User: What chemical problem does this site on the PRC-barrel domain protein from Nocardioides pose for a nanobody?

Reply: Short helices and loops place charged side chains beside small residues, aromatic rings and exposed backbone. A binder has to cover the nonpolar patches while satisfying the polar groups it takes away from water. All structures and binding effects here are computed, not measured.

User: Here are the sequences, numbered sequentially along each chain.

Target: MASTATDQSSLARLEDVDAVLAHASDDLTGQTVVDPNGHRVGEVDGLIIDLDERRARLLIVASGGQLGLARVRRLLPVDAVTRIDDRVHIEVAHEDVHSGAEYRPGVGPSPRYADVYAHYGYSPYWDASYVSPYFLRRT

Starting nanobody: DVQLVESGGGVVQPGGSLRLSCVASGYTSSIYAMGWYRQAPGKEREKVAHIRDGGKTNYADSAKGRFTISRDESKNTVYLQMNSLRPEDTAAYYCRAYSRSSGLFYWGQGTLVTVSS

Predicted starting complex, target first:
């Protein structure tokens, strides 16, 4: 795919489609996300998957939602993941995640997927120069 | 619709400094982010640093404390100041820009940096 930066027909939220992940281990829903210093970033609230390969491409990371704080969801490319144990470890600081655009599926405007990759300085997975990250290689 | 030209690469001794420049031309008004990436022989390309709207920066661990990315206020030029260079910094250095209007990433041709005695 070398046309636009985002092919929305190829990406979907897992819960909105009747698709099965090619690798069940891609589903990190419910796990805590921590930054390089161990600071809690949020939790995985869902996945954006590539319908062609049935792999997770972005995590939906939720933060807040406790004691009067609004719950905010943001997209995080799986490229940021460096290790998975009882938690999801990422290479970017919690401040960079929390400064990202809010993801509001079906309610209001959501960021273009290419904007998300640009926010973190990653290449989109549809770019010909894409290098498969740890997340995808671990399976 | 955006062209990027890098310059400033060369050969330096360990401990030396270089300043890389990347000039954007064409439809530059919607450039949201620019950054530097590098690829050493036999290695995969890696992010070195990027800068986005609001002047916010991010650095790879290998660059922190030694490299500084900056952007001209006109938004057409991004720089990478590289200090305390080491042999492992030897690589082709590439500039990248993201245009929000096109939704596309644009790459320069690269500039070679060699750190050796």
């Amino acid at each position: 795919m070398a046309s636009t930066a985002t092919d929305q027909s190829s990406l979907a939220r897992l819960e909105d489609v009747d698709a099965v992940l090619a690798h069940a281990s891609d589903d990190l829903t419910g796990q805590t996300v921590v930054d390089p210093n161990g600071h809690r970033v949020g939790e995985v609230d869902g996945l954006i998957i590539d319908l062609d390969e049935r792999r997770a491409r972005l995590l939906i990371v939720a933060s807040g939602g406790q004691l009067g704080l609004a719950r905010v969801r943001r997209l995080l490319p799986v490229d940021a993941v460096t290790r998975i144990d009882d938690r999801v470890h990422i290479e970017v600081a919690h401040e960079d995640v929390h400064s990202g655009a809010e993801y509001r599926p079906g309610v209001g405007p959501s960021p273009r997927y290419a904007d998300v990759y640009a926010h973190y300085g990653y290449s989109p997975y549809w770019d010909a120069s894409y290098v498969s990250p740890y997340f995808l290689r671990r399976t | 619709d955006v062209q990027l030209v890098e310059s400033g690469g060369g050969v330096v001794q360990p401990g030396g400094s270089l300043r890389l420049s990347c000039v954007a031309s064409g439809y530059t008004s919607s450039i949201y982010a620019m950054g530097w990436y590098r690829q050493a022989p036999g290695k995969e390309r890696e992010k070195v640093a990027h800068i986005r709207d609001g002047g916010k920066t991010n650095y790879a661990d290998s660059a922190k404390g030694r490299f500084t990315i900056s952007r001209d206020e006109s938004k057409n030029t991004v720089y990478l100041q590289m200090n305390s260079l080491r042999p492992e910094d030897t690589a082709a250095y590439y500039c990248r820009a993201y245009s929000r209007s096109s939704g596309l990433f644009y790459w320069g041709q690269g500039t070679l940096v060699t750190v050796s005695s």

What happens with Tyr98→Asp and Ser101→Ala, both in CDR3?

Reply: Predicted binding is greatly reduced, and no reliable pose emerges. In the parent, Tyr98 lies against the target's helical Ala114, Asp115 and Ala118, hydrogen-bonding to Asp115's side chain and backbone. Ser101 only grazes target Arg112. Trading a ring for a carboxylate beside Asp115 seems the likelier problem, though this round cannot separate the replacements.

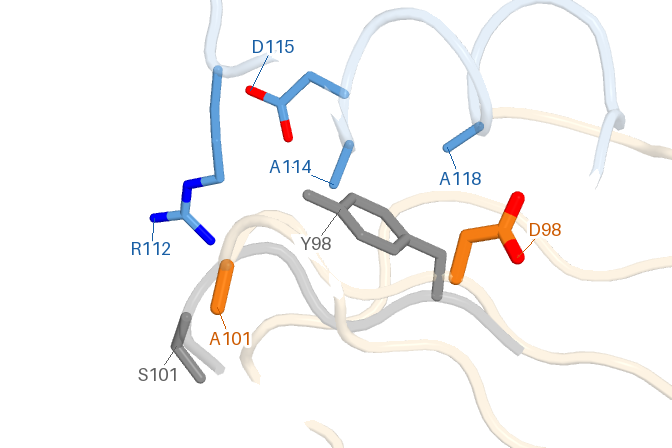
Tyr98→Asp and Ser101→Ala are laid onto the parent's pose near target Arg112, Asp115 and Ala118, with old side chains gray, new ones orange and target residues blue. Here and below, any dashes link polar atoms that lie close in one sampled model; the text goes by what most predictions agree on, which may be fewer bonds.

User: What about His50→Trp in CDR2?

Reply: It ranks far higher and becomes the parent. His50 hydrogen-bonds to the target's His119 backbone and rests on Tyr120 and Gly121. Trp50 keeps the Gly121 contact and bonds to the Ala118 backbone instead. The larger ring probably covers this backbone better while still supplying an NH donor. The nanobody's Arg96 also trades a backbone bond to target Tyr122 for a salt bridge with Asp127.

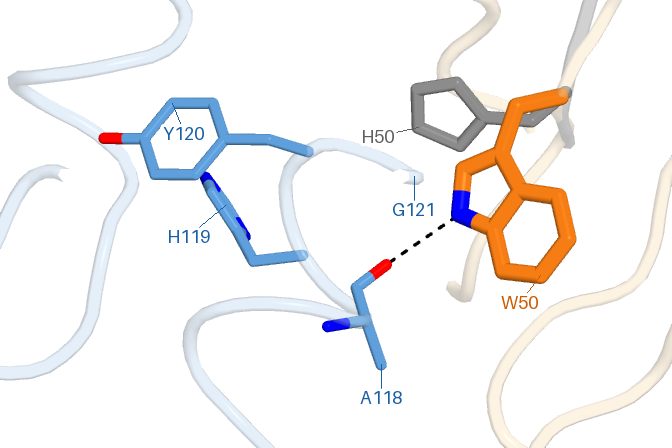
His50→Trp is shown with target Ala118, His119, Tyr120 and Gly121.

User: And Arg52→Tyr with Asn58→Asp, also in CDR2?

Reply: The pair ranks far lower, without a dependable pose. The parent's Arg52 forms a salt bridge with target Asp96 and hydrogen-bonds to Ser99 and His119, while Asn58 just brushes Val92, Asp96 and Tyr120. Removing a positive charge and adding a negative one near Asp96 could each contribute.

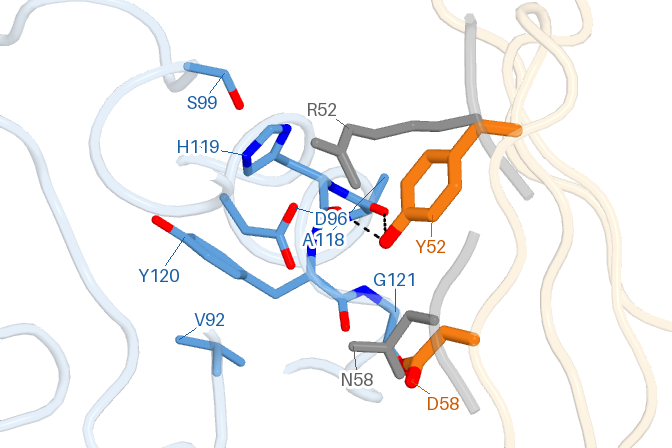
Arg52→Tyr and Asn58→Asp are shown near target Val92, Asp96, Ser99 and His119.

User: How does Arg52→Leu fare alongside Arg96→Glu in CDR3?

Reply: Predicted binding is sharply reduced, and the pose shifts. Leu52 has no lasting target contact to replace arginine's network. Glu96 gives up arginine's bonds to target Ser123 and Asp127, pairing with target Arg104 but approaching the like-charged Glu102. Framework Tyr37 and Lys47 also lose hold of target Gly121. Either replacement could drive the shift.

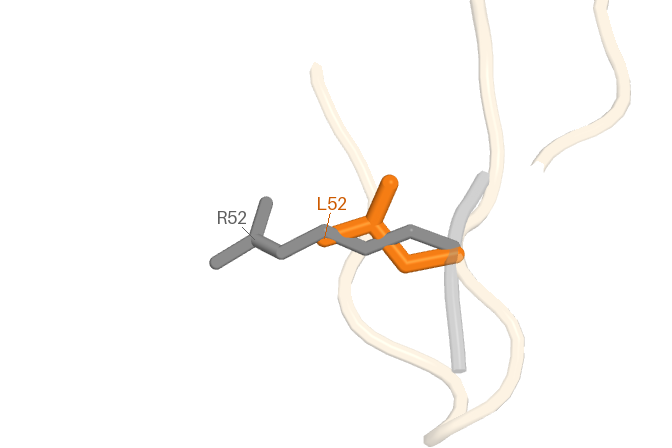
Arg52→Leu is shown with the old binder laid onto the new pose, with no target residue close enough to draw.

User: What does Ala33→Glu do in CDR1?

Reply: It ranks much lower, and its placement is uncertain. Ala33 makes only glancing contact with target Ala118, so little is lost directly. Presumably a longer, charged side chain has neither room nor a partner there.

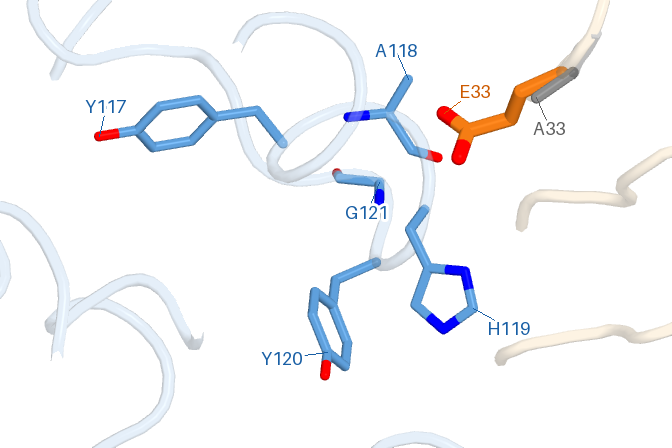
Ala33→Glu is laid onto the parent's pose near target Tyr117 through Gly121.

User: Suppose the replacement is Trp50→Leu.

Reply: Predicted binding is heavily reduced, with no credible pose. Leucine offers neither a flat face for target Gly121 nor a side-chain donor for the Ala118 backbone. Histidine and tryptophan both have a ring and a donor, suggesting that hydrophobicity alone is insufficient.

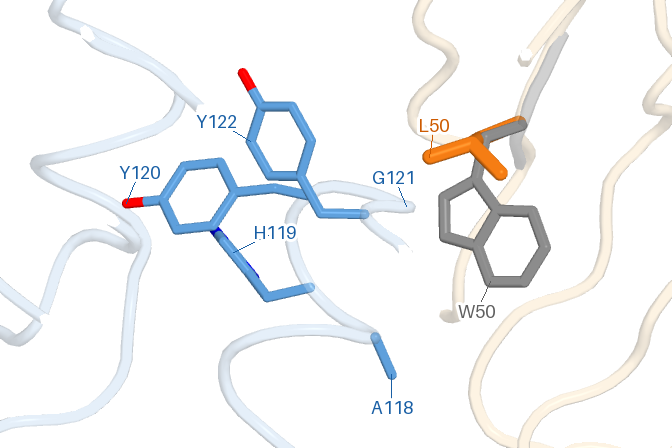
Trp50→Leu is laid onto the parent's pose beside target Ala118 through Tyr122.

User: And Tyr98→Ser?

Reply: This ranks far below the parent and yields no trustworthy pose. Serine retains a hydroxyl, but is probably too short to reproduce tyrosine's bonding to target Asp115 or cover Ala114 and Ala118.

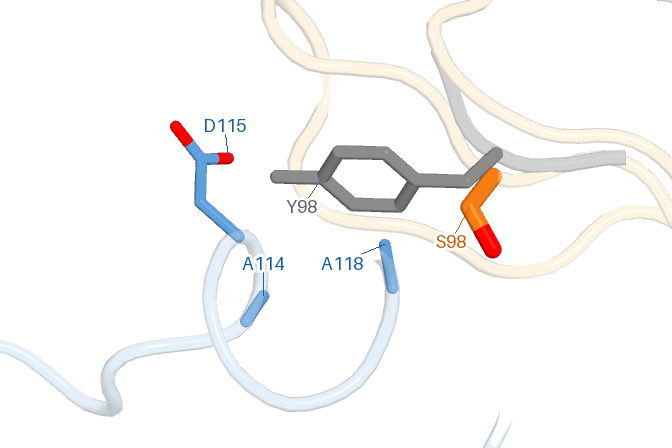
Tyr98→Ser is laid onto the parent's pose beside target Ala114, Asp115 and Ala118.

User: What comes of Tyr32→Arg in CDR1 with Arg96→Lys?

Reply: Predicted binding is reduced. Tyr32 rests on target Ala118, whereas Arg32 finds no stable contact. Lys96 keeps the hydrogen bond to target Ser123 but loses the Asp127 salt bridge. Elsewhere, the nanobody's Tyr98 loses its bond to the Asp115 backbone, and its Arg100 meets Asp115 but nears the like-charged Arg112. The cost cannot be assigned to either replacement alone.

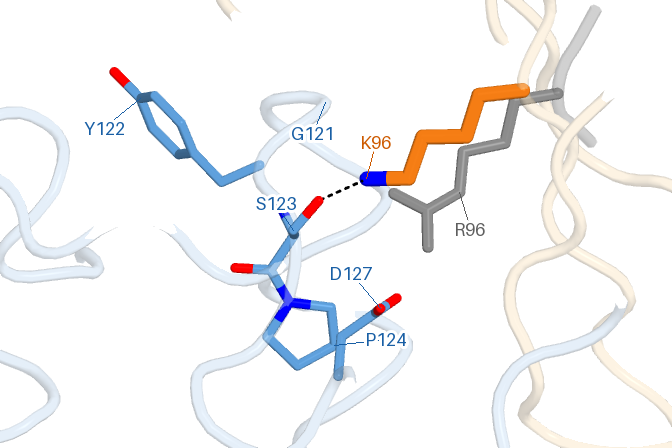
Arg96→Lys is shown with target Ser123, Pro124 and Asp127.

User: How about Arg96→Tyr and Arg100→Tyr in CDR3?

Reply: Together they rank far lower, and no pose is convincing. The parent's Arg96 and Arg100 form salt bridges with target Asp127 and Asp115, respectively, which tyrosines cannot do. The rings may also fit poorly, so lost charge need not be the cause.

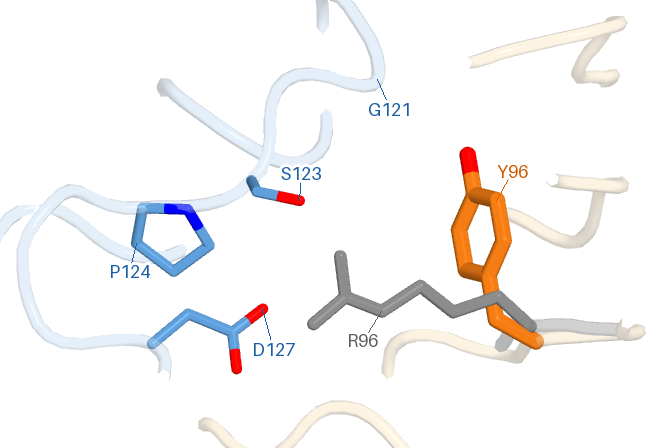
Arg96→Tyr is laid onto the parent's pose near target Gly121, Ser123, Pro124 and Asp127.

User: What about Trp50→Thr with Tyr98→Met?

Reply: Predicted binding is strongly reduced, again without a reliable pose. The nanobody loses the ring over target Gly121 and the ring against Ala114, Asp115 and Ala118. Threonine is short and methionine lacks a side-chain donor, so both are plausible culprits.

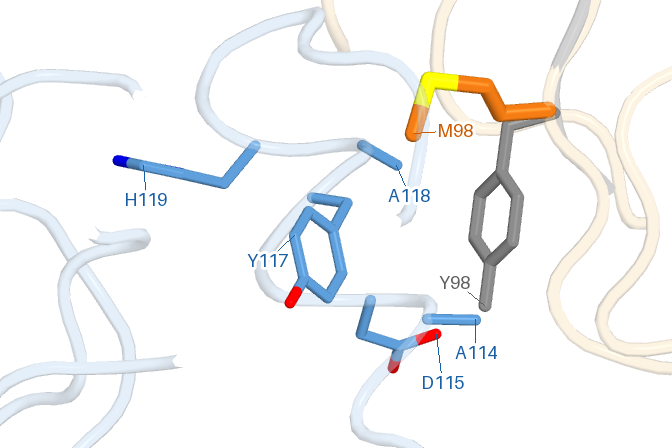
Tyr98→Met is laid onto the parent's pose near target Ala114, Asp115 and Ala118.

User: And Tyr98→Arg?

Reply: It ranks much lower, with no settled placement. Arginine could in principle pair with target Asp115, but it removes the ring lying along that helix. With aspartate, serine and methionine also appearing only in poorly ranked variants, the position seems to need tyrosine's combination of shape and hydroxyl.

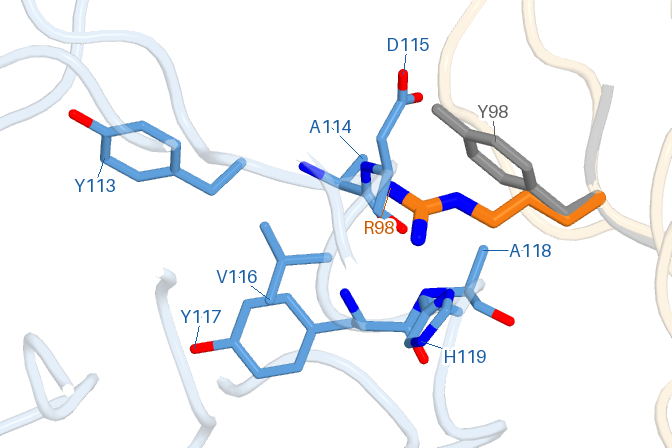
Tyr98→Arg is laid onto the parent's pose beside target Tyr113 through His119.

User: What does Arg96→Leu do?

Reply: Predicted binding is improved, and this becomes the parent. Leu96 sits against target Ser123, giving up arginine's hydrogen bond there and its Asp127 salt bridge, which therefore appears dispensable. Meanwhile the nanobody's Trp50 gains packing on target Ala118, Leu104 meets target Thr4, and Phe105 pairs backbones with target Ser3, although Arg52 loses a bond to His119. A compact nonpolar residue may let these surfaces settle together.

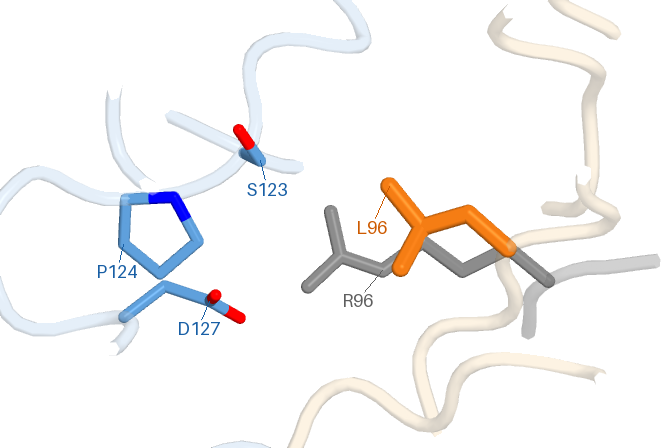
Arg96→Leu is shown with target Ser123, Pro124 and Asp127.

User: What happens with Asn58→Trp and Arg100→His?

Reply: The pair ranks higher and is carried forward. Asn58's bond to the target's Tyr120 backbone gives way to Trp58 lying against Glu91 and bonding to its backbone. Arg100 hardly reaches target Asp115 in this parent, while His100 bonds through its backbone to Arg112. Framework Lys47 gains contact with target Tyr122, though Arg52 loses its bond to the His119 backbone and Trp107 its packing on target Met1. This round alone cannot divide the credit.

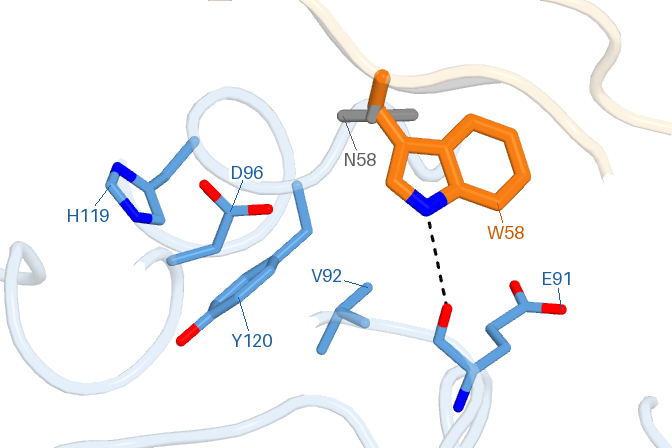
Asn58→Trp is shown with target Glu91, Val92, Asp96, His119 and Tyr120.

User: And His100→Arg?

Reply: Predicted binding is essentially unchanged, so the parent keeps histidine. Both residues bond to target Arg112 through their backbone, which may explain the tolerance. It also points to Trp58 as the source of the previous gain.

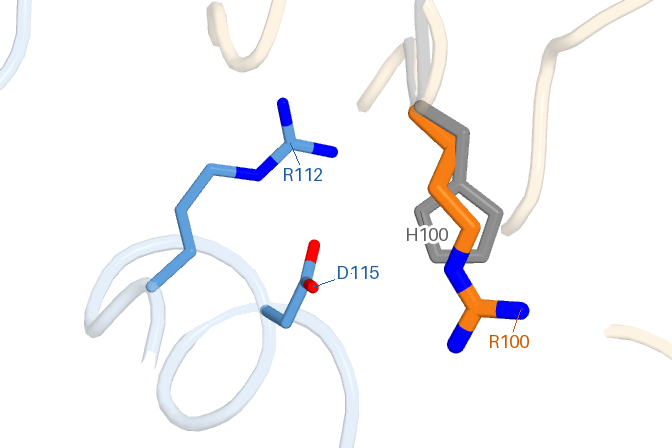
His100→Arg is shown with target Arg112 and Asp115.

User: What about Phe105→Asn in CDR3?

Reply: It ranks far lower and lacks a dependable pose. Phe105 nestles against target Tyr117, Ala118 and Pro124, while its backbone bonds to Ser3. Asparagine could keep those backbone bonds in principle, so losing the large nonpolar ring is the likelier cause.

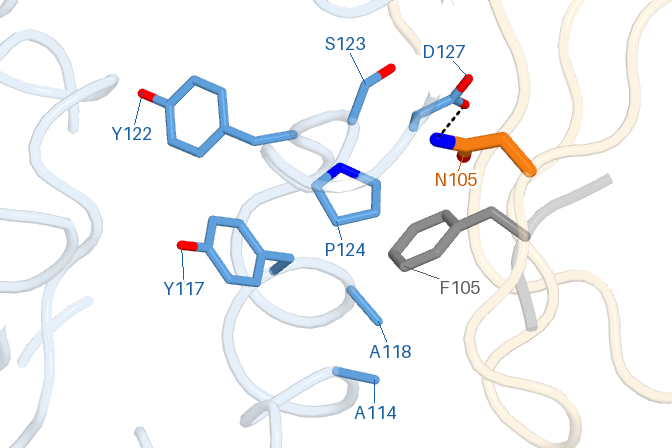
Phe105→Asn is laid onto the parent's pose near target Tyr117, Ala118 and Pro124.

User: Which design ranks highest overall?

Reply: The one carrying His50→Trp, Asn58→Trp, Arg96→Leu and Arg100→His. It ranks far above the start, with a confidently predicted interface.

Final nanobody: DVQLVESGGGVVQPGGSLRLSCVASGYTSSIYAMGWYRQAPGKEREKVAWIRDGGKTWYADSAKGRFTISRDESKNTVYLQMNSLRPEDTAAYYCLAYSHSSGLFYWGQGTLVTVSS

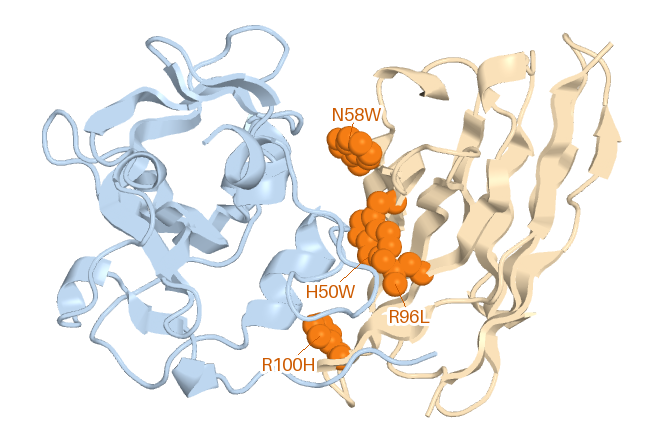
The final complex is shown with the target pale blue, the binder pale orange and side chains that differ from the start as orange spheres.

User: So what does this target want from a binder?

Reply: The predictions favor aromatic rings around the target's stretch from Ala114 to Pro124. On the nanobody, that means Tyr98 to cover the helix and bond to Asp115, Trp50 to cover Gly121 and bond to the Ala118 backbone, and Phe105 against Tyr117, Ala118 and Pro124. Trp58 appears to extend the interface usefully to target Glu91.

They also favor compact, nonpolar leucine at binder position 96, while position 100 accepts histidine or arginine. Arg52, paired with target Asp96, and Tyr32, on Ala118, look worth keeping, though both are only replaced alongside other changes. Framework Tyr37 and Lys47 supply bonds to the target's backbone at Gly121 and Tyr120.

The predictions argue against glutamate at binder position 33 and against giving up the rings at 50, 98 and 105, even for a charge that looks complementary.